# Editing a minibinder against a bacterial HPt domain

The target was a bacterial HPt domain-containing protein.

Target sequence: MITDNDMPQGKKIIIRVDSDLEDLIPGFLENRRRDITAIFEALERSDYDYIAGTGHTMKGVGGGYGFDAITDIGGSIEAAAQQKDPVKIKHCLDELSNYLQCIEIVFEPG

Starting binder: GLSPEERRILAETVDMYFTQGIDFDEIARRLGAKDEAEARRYRKLAQRVIIRALRRRGVSPEVIQALEEHREEFVRAAREGKLREAIEEFERQQ

Backbone model:
Amino acid sequence: MITDNDMPQGKKIIIRVDSDLEDLIPGFLENRRRDITAIFEALERSDYDYIAGTGHTMKGVGGGYGFDAITDIGGSIEAAAQQKDPVKIKHCLDELSNYLQCIEIVFEPG
Amino acid sequence: GLSPEERRILAETVDMYFTQGIDFDEIARRLGAKDEAEARRYRKLAQRVIIRALRRRGVSPEVIQALEEHREEFVRAAREGKLREAIEEFERQQ
Repeated sequence: MITDNDMPQGKKIIIRVDSDLEDLIPGFLENRRRDITAIFEALERSDYDYIAGTGHTMKGVGGGYGFDAITDIGGSIEAAAQQKDPVKIKHCLDELSNYLQCIEIVFEPG
Repeated sequence: GLSPEERRILAETVDMYFTQGIDFDEIARRLGAKDEAEARRYRKLAQRVIIRALRRRGVSPEVIQALEEHREEFVRAAREGKLREAIEEFERQQ
């Protein structure tokens, strides 16, 4: 029997993070959520330099915590912004949004 | 406590990152990474070492995060002898 409390659970992406980094994770993820909003706003004004810079930062910070998909998506956003390709940028933002909704973080000793 | 491997690379990594202004991808290469898997491993190791060094000096999680998000700016400040000034400016904006 499906109820309002039976949310789909089959799309979780398990990310194993060193417990020494735990206090940094909420801020890191909040910054990624802000990046999504900021890039959509930048698209409205065709500010591809801002978008490329944000993608570059995302690429540089994601891998150290174990979020390899964020590194990859950041690189794709940077490249799409350099090509001024808003369709590709929007696809990357949808991918990032879905990823952030689907991750489940497990903290492990180092 | 630092792992034995972290202790072994600590001084070199701190020097490369803060004195030489070298990013984690290049640090991983200098530590000996020969392929993508090793590069990911060494990048994570170097990042952990730097975070732990900052924590031992009392740097807050918010400032650590700012250093990561704005790395190139803070490395430039460090090369100019202005890293503390840059950290203080960030903290005033909190």

All structures and binding outcomes here were computed rather than measured.

## 1. R52L and E69A

The first variant removed two salt bridges: binder R52 to target D20, and binder E69 to target R32. R52L with E69A rendered the binder far less sticky in the prediction. No reliable bound arrangement emerged, perhaps because neither replacement could pair with a charge.

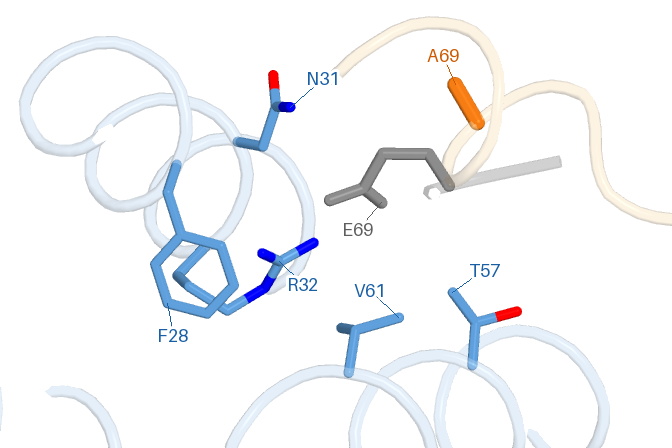
E69A near target N31 and R32, with the old side chain gray, the new one orange and target residues blue. Each close-up shows one of several predicted models, with close polar atoms joined by dashes; a bond that most other predictions lack is treated as absent in the text.

## 2. E68M and E69M

Methionines replaced binder E68, which hydrogen-bonded to target Y65, and E69, the partner of target R32. These edits greatly weakened predicted binding. The binder's placement became uncertain, suggesting that greasy side chains could not stand in for these polar contacts.

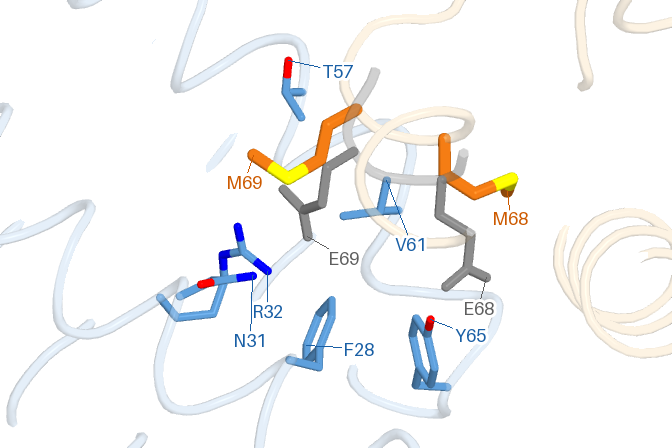
E68M and E69M with target N31, R32 and Y65.

## 3. R52K and Q65H

Binder R52 paired with target D20, while binder Q65 lay against target G27 and F28. R52K with Q65H was predicted to be beneficial for binding, and this became the best design so far.

K52 bridged to target D18. H65 kept the glutamine's contacts and added packing and a backbone hydrogen bond with target L24. Its flat, polar ring may suit the surface around a glycine, though either edit could have supplied the gain.

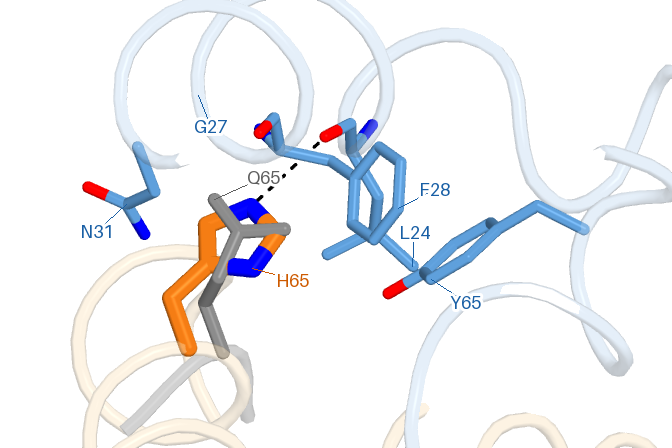
Q65H with target L24, G27 and F28.

## 4. E68R and E69K

This variant reversed the charges of binder E68, against target V61 and Y65, and binder E69, paired with target R32 but close to D35. The computed verdict was strongly detrimental. No dependable complex emerged, and repulsion from target R32 plausibly outweighed any attraction to D35.

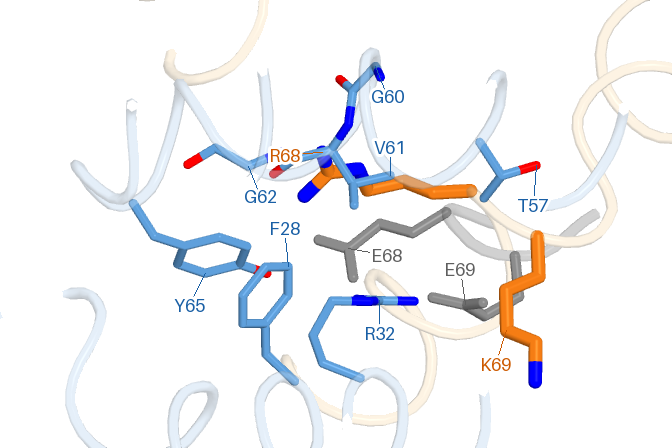
E68R and E69K, overlaid on the earlier pose, with target R32, V61 and Y65.

## 5. I51R and E69A

Binder I51 rested on target Y65 at this stage, and E69 still bridged to target R32. I51R with E69A was predicted to make a much looser binder than the best design so far. Its position was unresolved, but burying a charge among hydrophobic residues may have compounded the lost salt bridge.

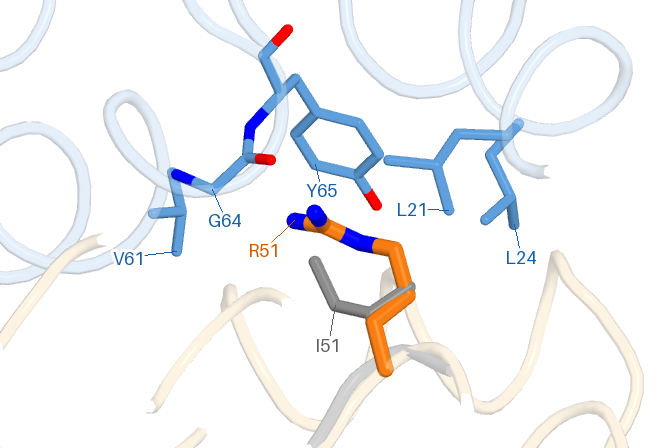
I51R, overlaid on the earlier pose, with target L21, L24 and Y65.

## 6. Q47L and R56E

Binder Q47 hydrogen-bonded to the target backbone at G60, V61 and G64, whereas binder R56 had no lasting contact. Q47L with R56E rendered the modelled binder stickier, and both were carried forward alongside R52K and Q65H.

L47 nestled against target L21, G64 and Y65, and binder F24 and R43 gained packing on target G64 and G63, respectively. E56 found no steady partner. Leucine covering a hydrophobic patch was the likelier explanation, although the edits were not tested separately.

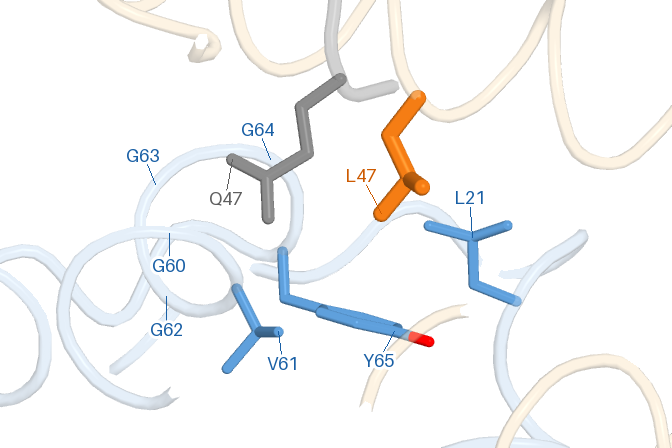
Q47L with target L21, G64 and Y65.

## 7. K52F and P61F

Phenylalanines replaced binder K52, now paired with target D20, and binder P61, which grazed target D23 and L24. The pair sharply weakened predicted binding. No trustworthy placement was found, possibly because bulky rings suited this acidic edge poorly and a salt bridge was gone.

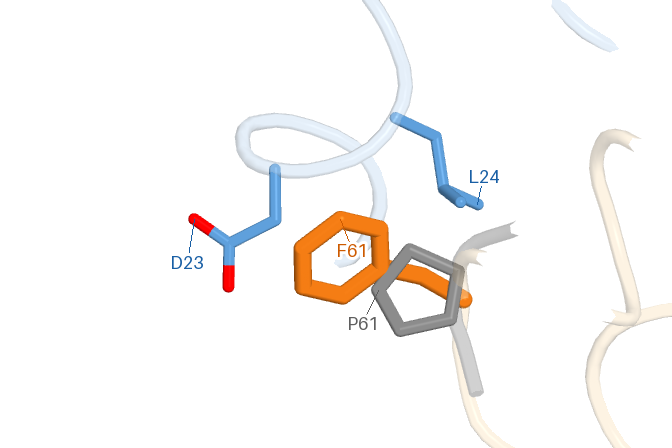
P61F with target D23 and L24.

## 8. F24A and I51E

Binder F24 leaned on target G64, and binder I51 now covered target L21 and L24. Relative to the best design so far, F24A with I51E was expected to be highly detrimental. The new contacts were uncertain, but pressing a carboxylate against two leucines would probably be costly, and alanine could not match the ring's reach.

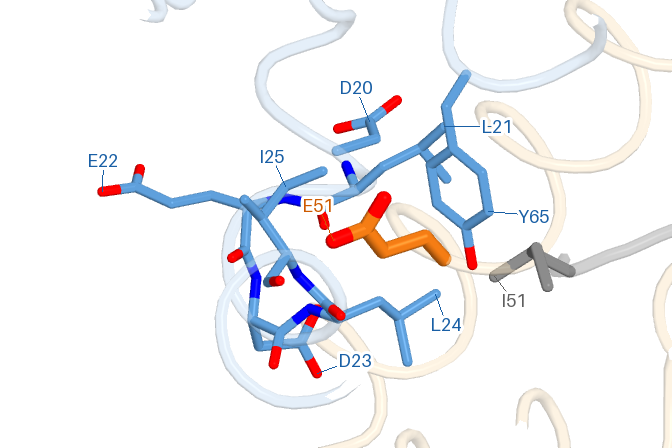
I51E, overlaid on the earlier pose, with target L21, L24 and Y65.

## 9. L47F and R55N

Binder L47 touched target L21, G64 and Y65, while binder R55 held target D23 and the backbone of D20. For L47F with R55N, the prediction came back much worse.

F47 kept the same neighbors, but N55 only brushed target D20, and binder F24 lost its packing. Asparagine lacked arginine's charge and length, a likely cost, and the larger ring may also have disturbed the fit.

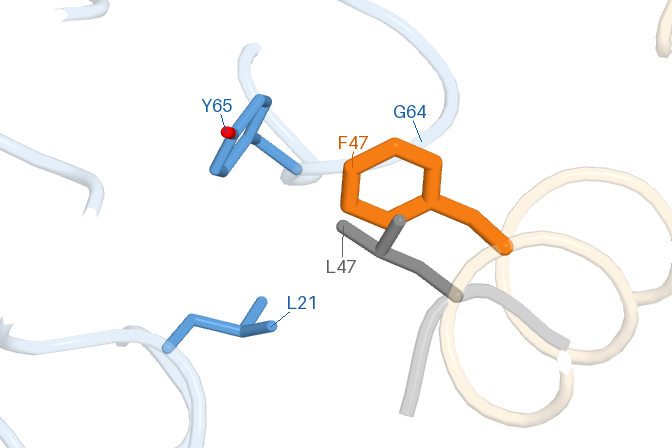
L47F with target L21, G64 and Y65.

## 10. R48N and E69A

Binder R48 formed a salt bridge with target D18 and touched G110, while binder E69 paired with target R32. R48N with E69A gave a far looser binder in the model. It had no clear bound position, consistent with losing charged anchors on two helices at once.

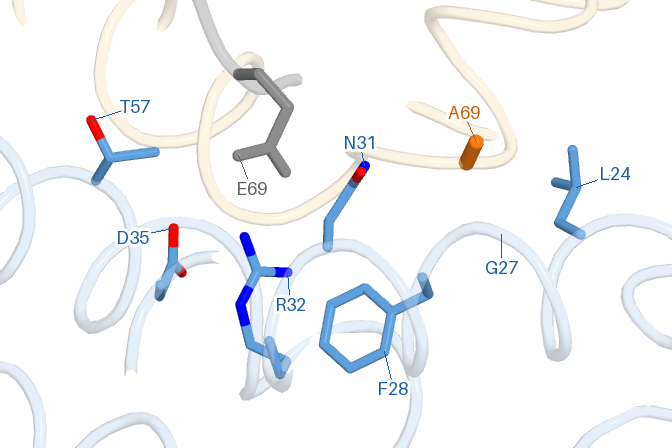
E69A, overlaid on the earlier pose, with target N31, R32 and D35.

## 11. K44I and E69I

Isoleucines replaced binder K44, which hydrogen-bonded to the backbone of target R16, and binder E69, beside target N31 and R32. The edits left the binder much less sticky in the prediction.

I44 skimmed target G63 and G64, and I69 retained only the packing on target N31. New contacts from binder D23 and F24 apparently could not repay the lost polar bonds.

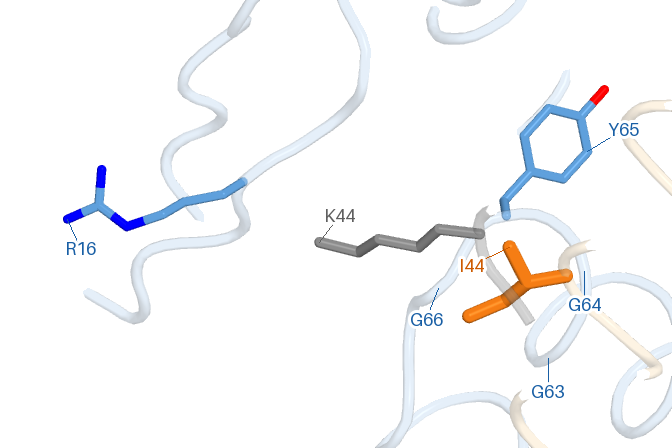
K44I with target R16, G63 and G64.

## 12. F24L and R48N

Binder F24 sat on target G64, and binder R48 on target D18 and G110. F24L with R48N weakened predicted binding.

L24 of the binder made only glancing contact, and N48 held target D18 by a hydrogen bond instead of a salt bridge. The loss was milder than when R48N accompanied E69A, suggesting that E69A had contributed to that steeper fall.

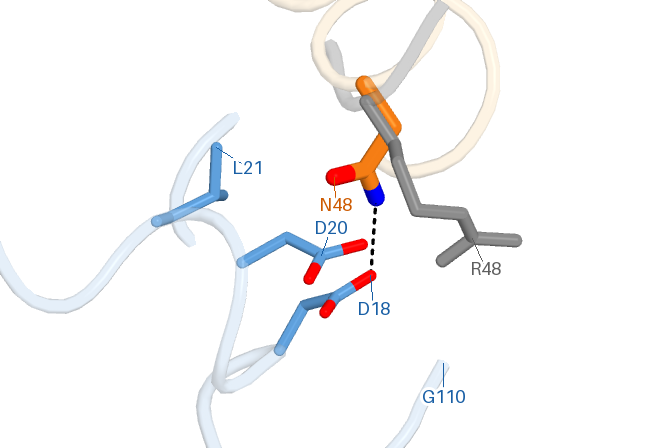
R48N with target D18 and G110.

## 13. R43S and R48K

Binder R43 touched target G63 and paired with target D68, while binder R48 engaged target D18 and G110. R43S with R48K was predicted to be detrimental to binding.

S43 scarcely reached target G64, and K48 preserved the salt bridge to target D18 but not the G110 contact. Losing a charge pair, arginine's broader packing surface, or both could explain the decline.

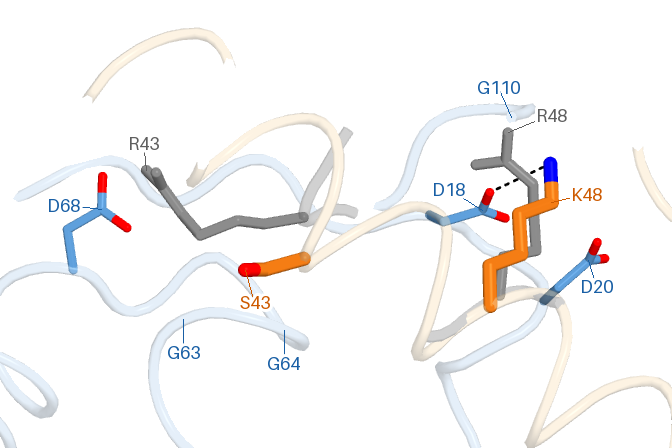
R43S and R48K with target D18, G63, D68 and G110.

## 14. D25E and I51V

Binder D25 lightly touched target T71, and binder I51 lay on target L21 and L24. The computed verdict on D25E with I51V was inconsequential, and neither was kept.

E25 had no consistent partner, while V51 still reached both leucines. A slightly smaller branched hydrophobe appeared sufficient.

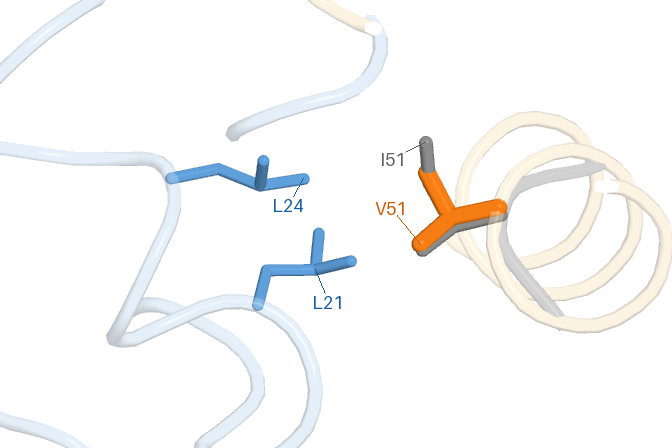
I51V with target L21 and L24.

## 15. I51A and R55I

These edits shortened binder I51, over the same target leucines, and replaced binder R55, the partner of target D20 and D23. Together they were expected to make a looser binder than the best design so far.

A51 hardly met the leucines. I55 gave up the polar bonds but, along with binder P61, settled against target L24, perhaps partly compensating.

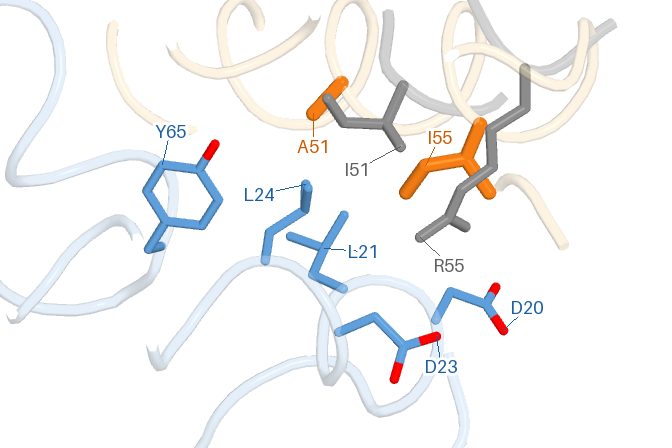
I51A and R55I with target D20, L21, D23 and L24.

## 16. F24M and E69Q

Binder F24 contacted target G64, and binder E69 contacted target N31 and R32. F24M with E69Q rendered the modelled binder far less sticky.

The binder shifted, placing M24 on target G60. Q69 still touched target N31 but made no salt bridge. Since glutamine is close to glutamate in shape, the charge probably mattered, though F24M may have shared the blame.

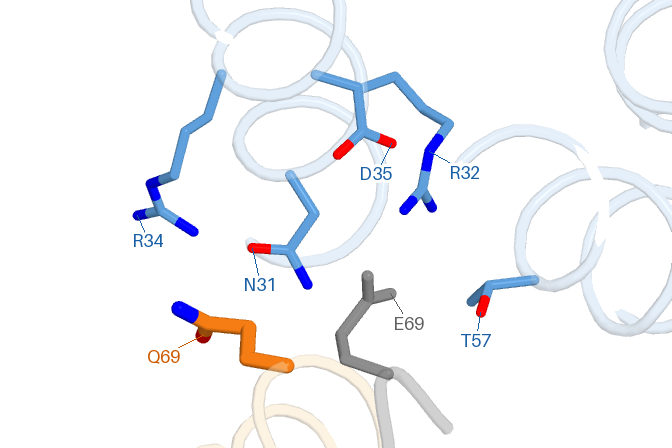
E69Q with target N31, R32 and D35.

## What this target wants from a binder

The best design overall was variant 6, carrying Q47L, R52K, R56E and Q65H. It was predicted to bind far better than the start, with a confidently modelled interface.

Final binder: GLSPEERRILAETVDMYFTQGIDFDEIARRLGAKDEAEARRYRKLALRVIIKALRERGVSPEVIHALEEHREEFVRAAREGKLREAIEEFERQQ

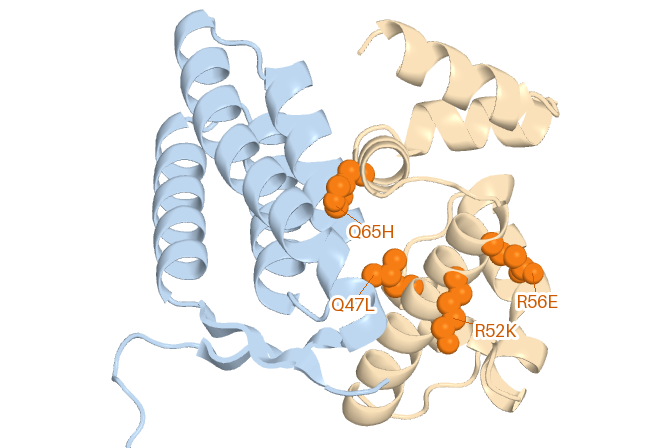
The final complex, with the target pale blue, the binder pale orange and side chains changed from the start as orange spheres.

The predictions favored a hydrophobic center on the binder's third and fourth helices: leucine at 47 against target L21, G64 and Y65, and isoleucine or valine at 51 over target L21 and L24. Binder I64 and H65 extended the cover of target L24, while binder F24 rested on target G64.

Around that center, they favored complementary charges. Binder R48, K52 and R55 met target D18, D20 and D23, and binder R40 and R43 met target D68. Binder K44 and E68 hydrogen-bonded to the target's R16 backbone and Y65, respectively. Glutamate at binder position 69, facing target R32, had the most repeated support: every variant replacing it was predicted to be far worse, although each carried a second edit.

The predictions argued against a charge or an alanine at binder position 51, against reversing the acidic pair at 68 and 69, and against trading the surrounding salt bridges for neutral or greasy side chains.